An asparagine near the end of a helix stood out at this site on large ribosomal subunit protein uL22, enclosed by side chains from both the helix and the sheet of a 94-residue minibinder.

Target: MMEAKARSMYVRMSPHKARRVLELVKGRTVKDALNILHFTRKNAAKPIYKTIHAAFSNLSNIDENERFDMEDVVVKNVYVDGGPIIKRFRPMSMGRAGQIRKRTSHITVIVEHIS

Starting binder: GELVWEGAIRDDDGNRFLMRATYRDRTFRLRAEDERTGQIHELEFRAPSPGVDVAATRFRMIKNFVRIVYDIEIESDDPNDLEGLGFRPVRARN

Predicted starting complex, target first:
Amino acid sequence: MMEAKARSMYVRMSPHKARRVLELVKGRTVKDALNILHFTRKNAAKPIYKTIHAAFSNLSNIDENERFDMEDVVVKNVYVDGGPIIKRFRPMSMGRAGQIRKRTSHITVIVEHIS
Amino acid sequence: GELVWEGAIRDDDGNRFLMRATYRDRTFRLRAEDERTGQIHELEFRAPSPGVDVAATRFRMIKNFVRIVYDIEIESDDPNDLEGLGFRPVRARN
């Protein structure tokens, strides 16, 4: 059993939005997951796509003579941790406390070759 | 020592990516930071055996990662050229 991990951190996306997209791909093959994300029109799809693709490529780093088909590798686990909140503070027109809070996410992907 | 390598790579648009590759406890790790946005990527995988070719594996990890995540193609296929690409071995600090 071979597995590999990739993370994308400080992604400018709320964890709730990221988790909804991750539900589409958890447990799928890498081939299916990347296809689903390629045609998904949500902002979270691109960072998750890149993270899955990077995790998959790590399997090929181990042995120059071993090639893995994306159909034989599964998204074993994928999850989101909340990152720091980015605060923007500007006067919004009077004392209306102009805090704009933007959440960030840390996305973790683990892929596993099924043999 | 050779267990930690640091470097920077630029894309065609002038974006700079700071990178640190480590091998410790049979585990390869790469940390990459987009200097402009602060976004960070990390990779991790275990070596299948203690006899793995560490230099070759580190090179493939870096080359594949920058191609996939940053759309950068490293010209070399020779792992010994990593220093010529701007990476340097560094020692861990106490």

All structures and binding outcomes here were computed, and none was tested by experiment.

That asparagine, target Asn61, made hydrogen bonds with binder Arg60 and Asn64. Nearby, the binder's fourth strand paired with a target strand, the backbones of binder Ile40, Glu42 and Glu44 bonding to target Met9, Arg7 and Lys5. Each round mutated the reference, meaning the best binder so far, and mutations were kept only if the variant ranked higher.

## Round 1: positions 44, 57 and 69

Glutamate 44 to glutamine, threonine 57 to glutamate and valine 69 to arginine gave far lower predicted affinity. The original residues had met target Lys5, Asn61 and Lys50, respectively, and the variant had no reliable placement. Arginine near Lys50 may have been repelled, but no mutation was isolated.

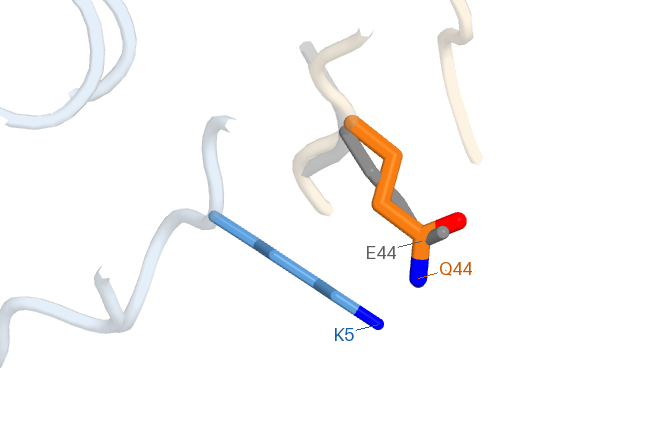
Glutamate 44 to glutamine, overlaid on the reference pose beside target Lys5, with the old side chain gray, the new orange and the target blue. Only one of the repeated predictions is pictured each time, with dashes for its possible hydrogen bonds; some don't hold up in repeat predictions, and the text doesn't count them.

## Round 2: positions 45, 61 and 64

With phenylalanine 45 to threonine, methionine 61 to histidine and asparagine 64 to threonine, the design ranked far lower. Binder Phe45 had covered target Ala4, Asn58, Asn61 and Ile62. Losing that cover, or binder Asn64's hydrogen bond, could explain the uncertain pose.

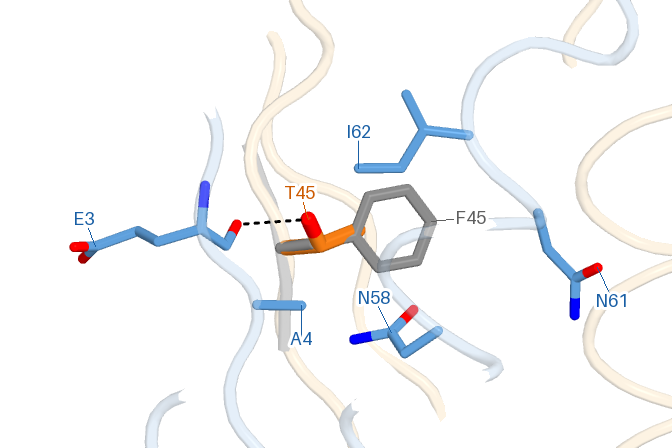
Phenylalanine 45 to threonine among target Ala4, Asn58, Asn61 and Ile62.

## Round 3: positions 38, 48 and 68

Glycine 38 to isoleucine, proline 48 to methionine and isoleucine 68 to leucine sharply reduced predicted binding. Binder Pro48 had rested on target Ile62, and binder Ile68 on target His53 and Ala54. No convincing complex emerged, perhaps because replacing glycine and proline altered the backbone's preferred shape.

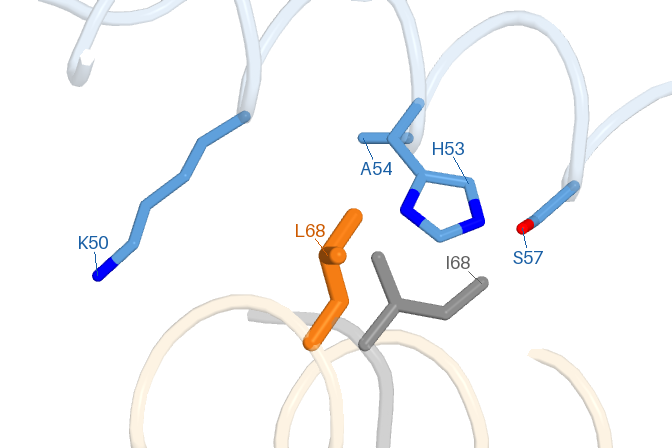
Isoleucine 68 to leucine near target His53 and Ala54.

## Round 4: position 64

Asparagine 64 to aspartate was far inferior by the score. The amide had hydrogen-bonded to target Asn61, whereas the variant could not be placed reliably. Aspartate has a similar shape but is charged and lacks a side-chain donor, suggesting that the neutral amide mattered.

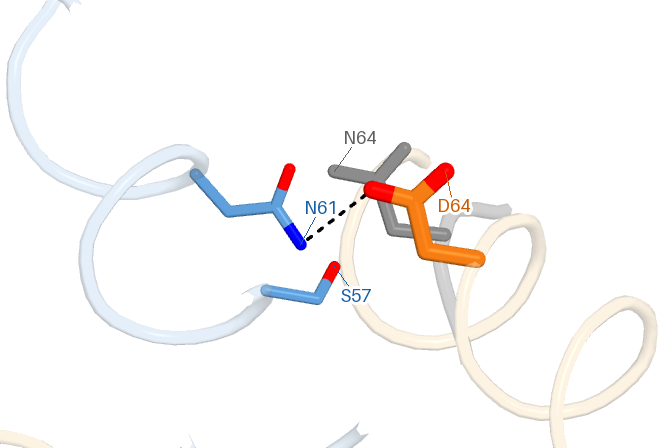
Asparagine 64 to aspartate beside target Ser57 and Asn61.

## Round 5: position 68

Predicted affinity was lower after isoleucine 68 to asparagine. Isoleucine had lain against target His53 and Ala54, and without it the pose became doubtful. A polar amide probably suited the alanine's methyl group poorly.

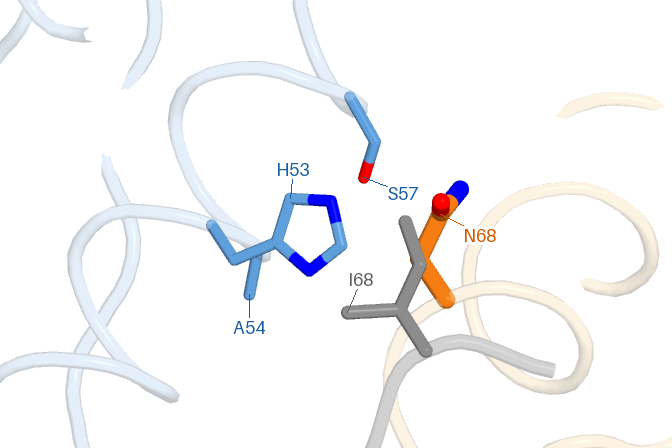
Isoleucine 68 to asparagine facing target His53, Ala54 and Ser57.

## Round 6: positions 43, 73 and 77

Leucine 43 to alanine, glutamate 73 to aspartate and aspartate 77 to glutamate together ranked lower. Leucine had nestled against target Ala6 and Asn58, which alanine scarcely reached. The other two positions had no stable target contact, so lost packing was the likeliest cause, despite new contacts elsewhere with target Asn61 and Ile62.

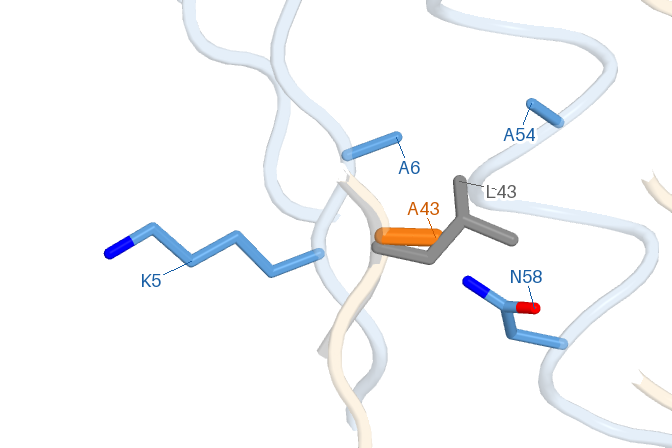
Leucine 43 to alanine near target Ala6, Ala54 and Asn58.

## Round 7: position 64

Asparagine 64 to glutamine reduced predicted binding. The hydrogen bond to target Asn61 disappeared, and glutamine only grazed that residue and target Ser57. Taken with the aspartate result, this suggested that length mattered as well as chemistry.

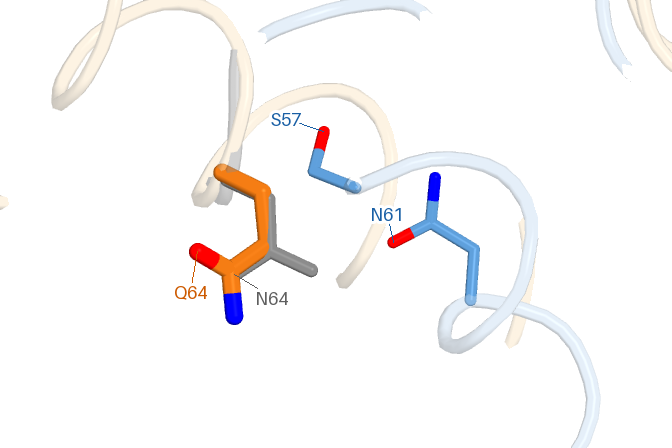
Asparagine 64 to glutamine beside target Ser57 and Asn61.

## Round 8: position 60

Arginine 60 to threonine left predicted affinity far lower. Arginine had bonded to the backbone of target Asn61 and leaned on target Glu64. Threonine was presumably too short to do likewise, and no dependable pose remained.

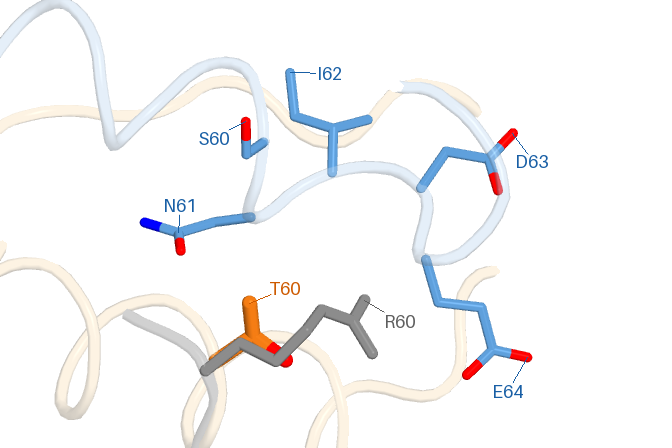
Arginine 60 to threonine, overlaid on the reference pose near target Asn61 and Glu64.

## Round 9: position 45

The phenylalanine 45 to glutamate variant ranked far lower. Its placement was uncertain, but the original arrangement would have put a carboxylate against target Ala4 and Ile62, probably a costly place to bury charge.

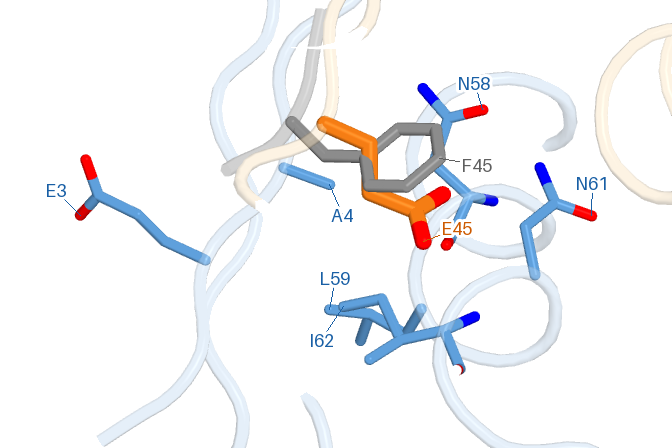
Phenylalanine 45 to glutamate, overlaid on the reference pose among target Ala4, Asn58 and Ile62.

## Round 10: position 60

Arginine 60 to tryptophan greatly reduced predicted binding. With no trustworthy pose resulting, bulk apparently could not substitute for a flexible, positively charged donor beside target Asn61 and Glu64.

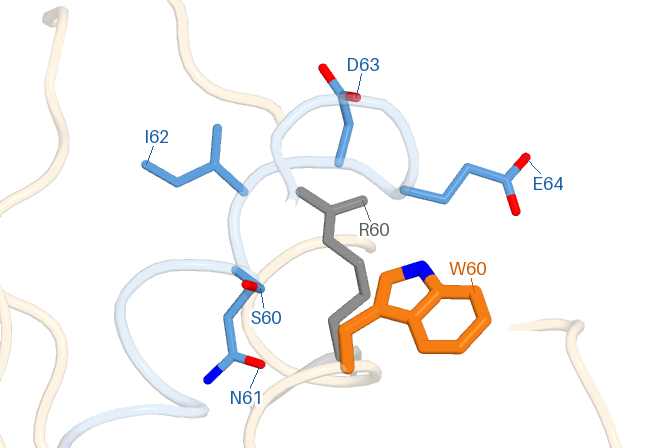
Arginine 60 to tryptophan near target Asn61 and Glu64.

## Round 11: positions 38, 40 and 42

Combining glycine 38 to histidine, isoleucine 40 to phenylalanine and glutamate 42 to alanine proved far inferior by the score. Binder Ile40 had fitted against target Met9 and Tyr10, while binder Glu42 formed a salt bridge with target Arg7. Crowding or the missing charge may have left the docking unresolved.

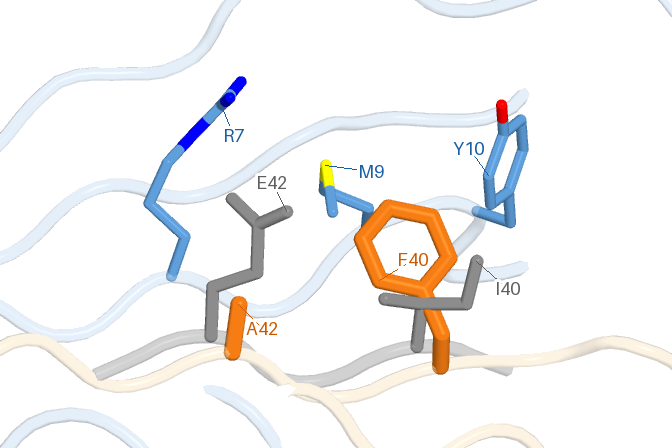
Isoleucine 40 to phenylalanine and glutamate 42 to alanine, overlaid on the reference pose by target Arg7, Met9 and Tyr10.

## Round 12: positions 37, 42 and 60

Threonine 37 to glutamate, glutamate 42 to tyrosine and arginine 60 to glutamine lowered predicted affinity. Target Arg7 and Glu64 each lost an oppositely charged neighbour, a plausible reason why no clear pose emerged.

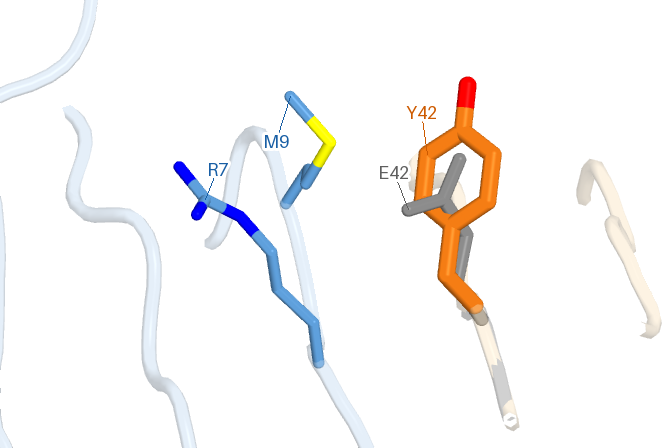
Glutamate 42 to tyrosine beside target Arg7 and Met9.

## Round 13: position 41

Histidine 41 to glutamate ranked far lower. Histidine had lain against target Ser8 and hydrogen-bonded to it, amid the paired strands. The variant docked unconvincingly, suggesting that a carboxylate could not replace the ring.

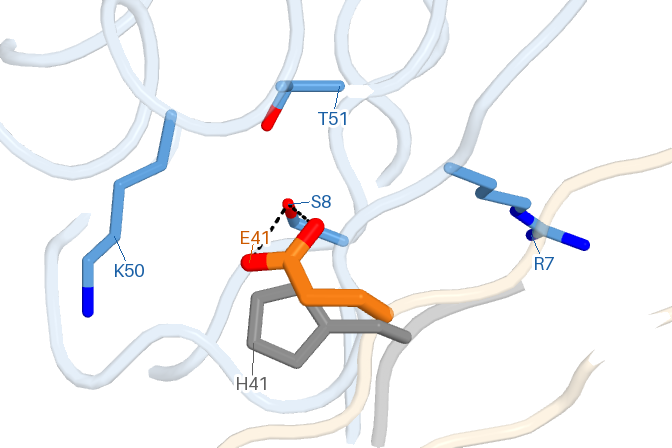
Histidine 41 to glutamate near target Ser8, Lys50 and Thr51.

## Round 14: position 45

Phenylalanine 45 to isoleucine gave far higher predicted affinity and became the reference. Isoleucine kept contact with target Ala4, Asn58 and Ile62, gave up Asn61, and reached target Met2 and Leu59. Its branched hydrocarbon apparently fitted between the target's strand and helix better than a flat ring.

Around it, binder Phe28 met target Ile62, the backbone of binder Glu44 bonded to target Asn58, and binder Arg60 gained a salt bridge with target Glu64.

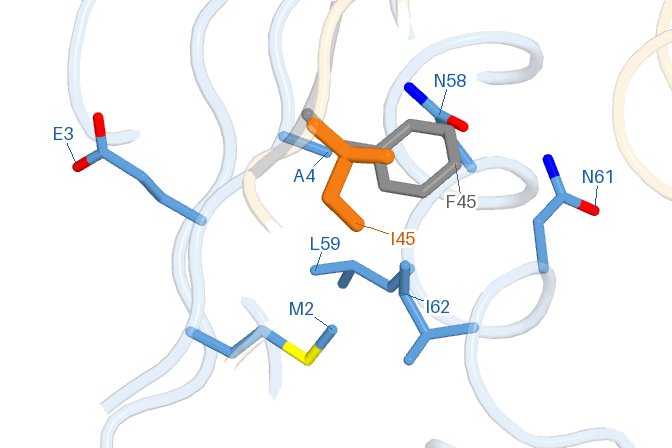
Phenylalanine 45 to isoleucine among target Met2, Ala4, Asn58, Leu59 and Ile62.

## Round 15: positions 57, 65 and 69

Threonine 57 to valine, phenylalanine 65 to leucine and valine 69 to phenylalanine improved predicted binding, and all were carried forward. Position 69 traded a backbone hydrogen bond to target Lys50 for packing across Lys50, Thr51 and Ala54. Binder Val57 stayed on target Asn61 and Ile62, and position 65 still made no lasting target contact.

Binder Ile68 also reached target Lys50, while binder Pro48 left target Ile62. The new ring offered a plausible explanation, though it was never tested alone.

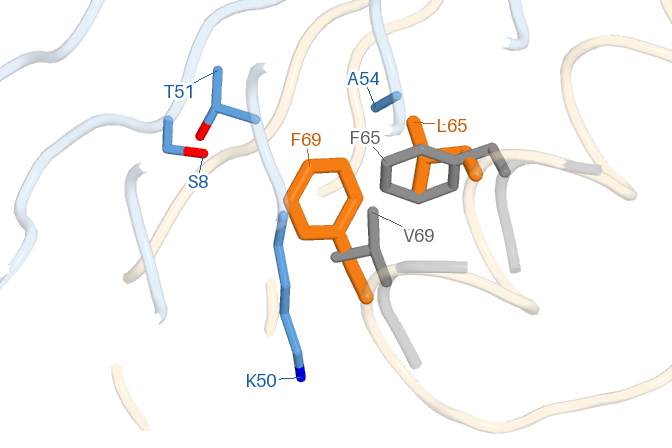
Valine 69 to phenylalanine and phenylalanine 65 to leucine, with target Lys50, Thr51 and Ala54.

## Round 16: positions 4, 41 and 69

Valine 4 to isoleucine, histidine 41 to aspartate and phenylalanine 69 to valine ranked far lower than the new reference. Binder position 4 had no persistent target contact. The uncertain pose more likely reflected another acid facing target Ser8, lost aromatic packing on the target helix, or both.

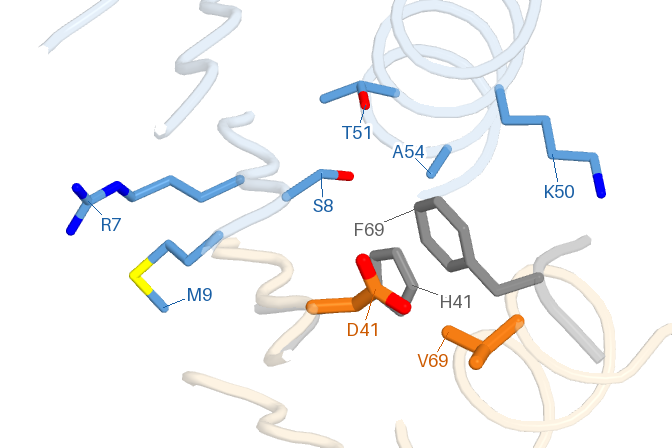
Phenylalanine 69 to valine and histidine 41 to aspartate, overlaid on the reference pose near target Ser8, Lys50 and Ala54.

## Round 17: positions 39, 44 and 60

After glutamine 39 to aspartate, glutamate 44 to proline and arginine 60 to histidine, predicted binding was greatly reduced. No credible pose remained. Proline lacks a backbone NH and may have broken the pairing with target Lys5, while histidine probably could not maintain the salt bridge to target Glu64.

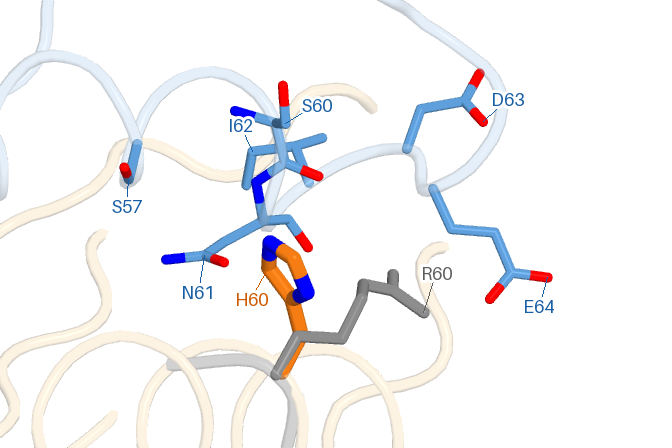
Arginine 60 to histidine, overlaid on the reference pose near target Asn61, Ile62 and Glu64.

## Round 18: positions 37, 44 and 60

The variant with threonine 37 to serine, glutamate 44 to methionine and arginine 60 to tryptophan was inferior by the score. Serine still skimmed target Arg12, and methionine preserved the backbone bonds to target Lys5 and Asn58. Tryptophan rested on target Asn61 but lost arginine's hydrogen bonds and salt bridge, the likeliest source of the decline.

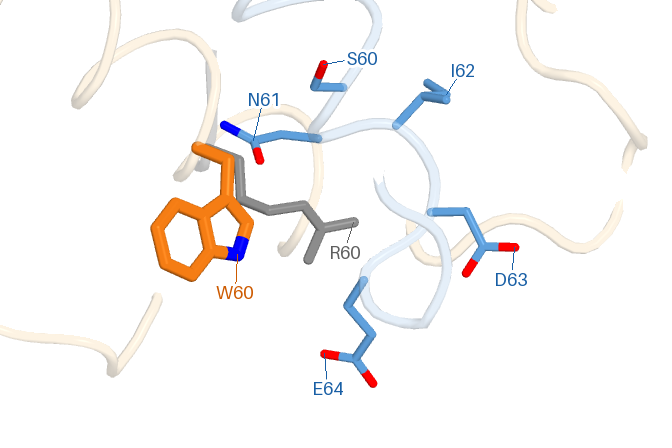
Arginine 60 to tryptophan beside target Asn61, Ile62 and Glu64.

## Round 19: positions 38, 57 and 69

Glycine 38 to methionine, valine 57 to glutamine and phenylalanine 69 to serine yielded far lower predicted affinity. Polar groups replaced the hydrophobic ones on target Ile62 and Ala54, which may have loosened both ends of the helical contact, though the pose was too uncertain to tell.

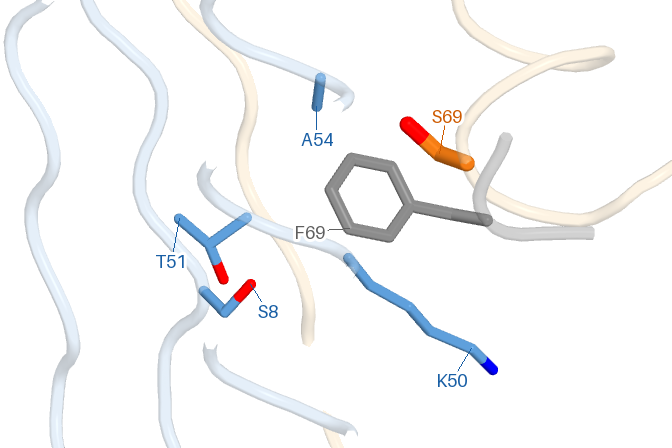
Phenylalanine 69 to serine near target Lys50, Thr51 and Ala54.

## What the predictions favored

The best design came from round 15 and ranked far higher than the start, carrying Ile45, Val57, Leu65 and Phe69.

Final binder: GELVWEGAIRDDDGNRFLMRATYRDRTFRLRAEDERTGQIHELEIRAPSPGVDVAAVRFRMIKNLVRIFYDIEIESDDPNDLEGLGFRPVRARN

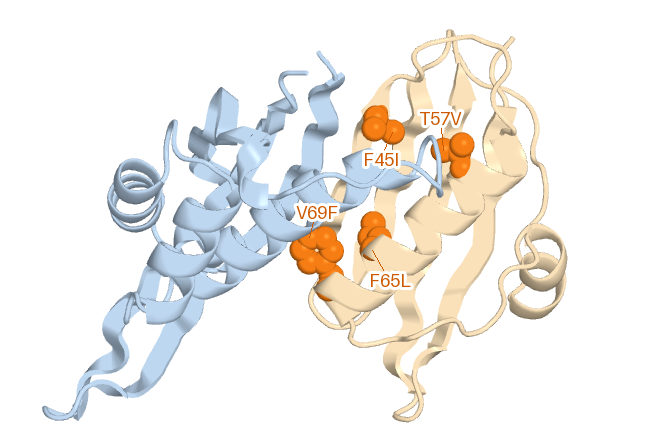
The final complex, with the target pale blue, the binder pale orange and side chains that differ from the start as orange spheres.

The predictions favored a binder strand paired with target Lys5, Arg7 and Met9. Along it, they preferred histidine over an acid at 41, probably leucine's bulk at 43, and most clearly a branched hydrophobic isoleucine at 45. Binder Ile40 and the salt-bridging Glu42 also carried the interface, though neither was tested alone.

On the binder helix, they favored arginine at 60 for the target's backbone and Glu64, a short neutral amide at 64 for target Asn61, and hydrophobic side chains at 68 and probably 57 and 69. The changes to avoid, by these predictions, were polar or charged groups at the packing positions, proline in the paired strand, and even close substitutes for binder Asn64.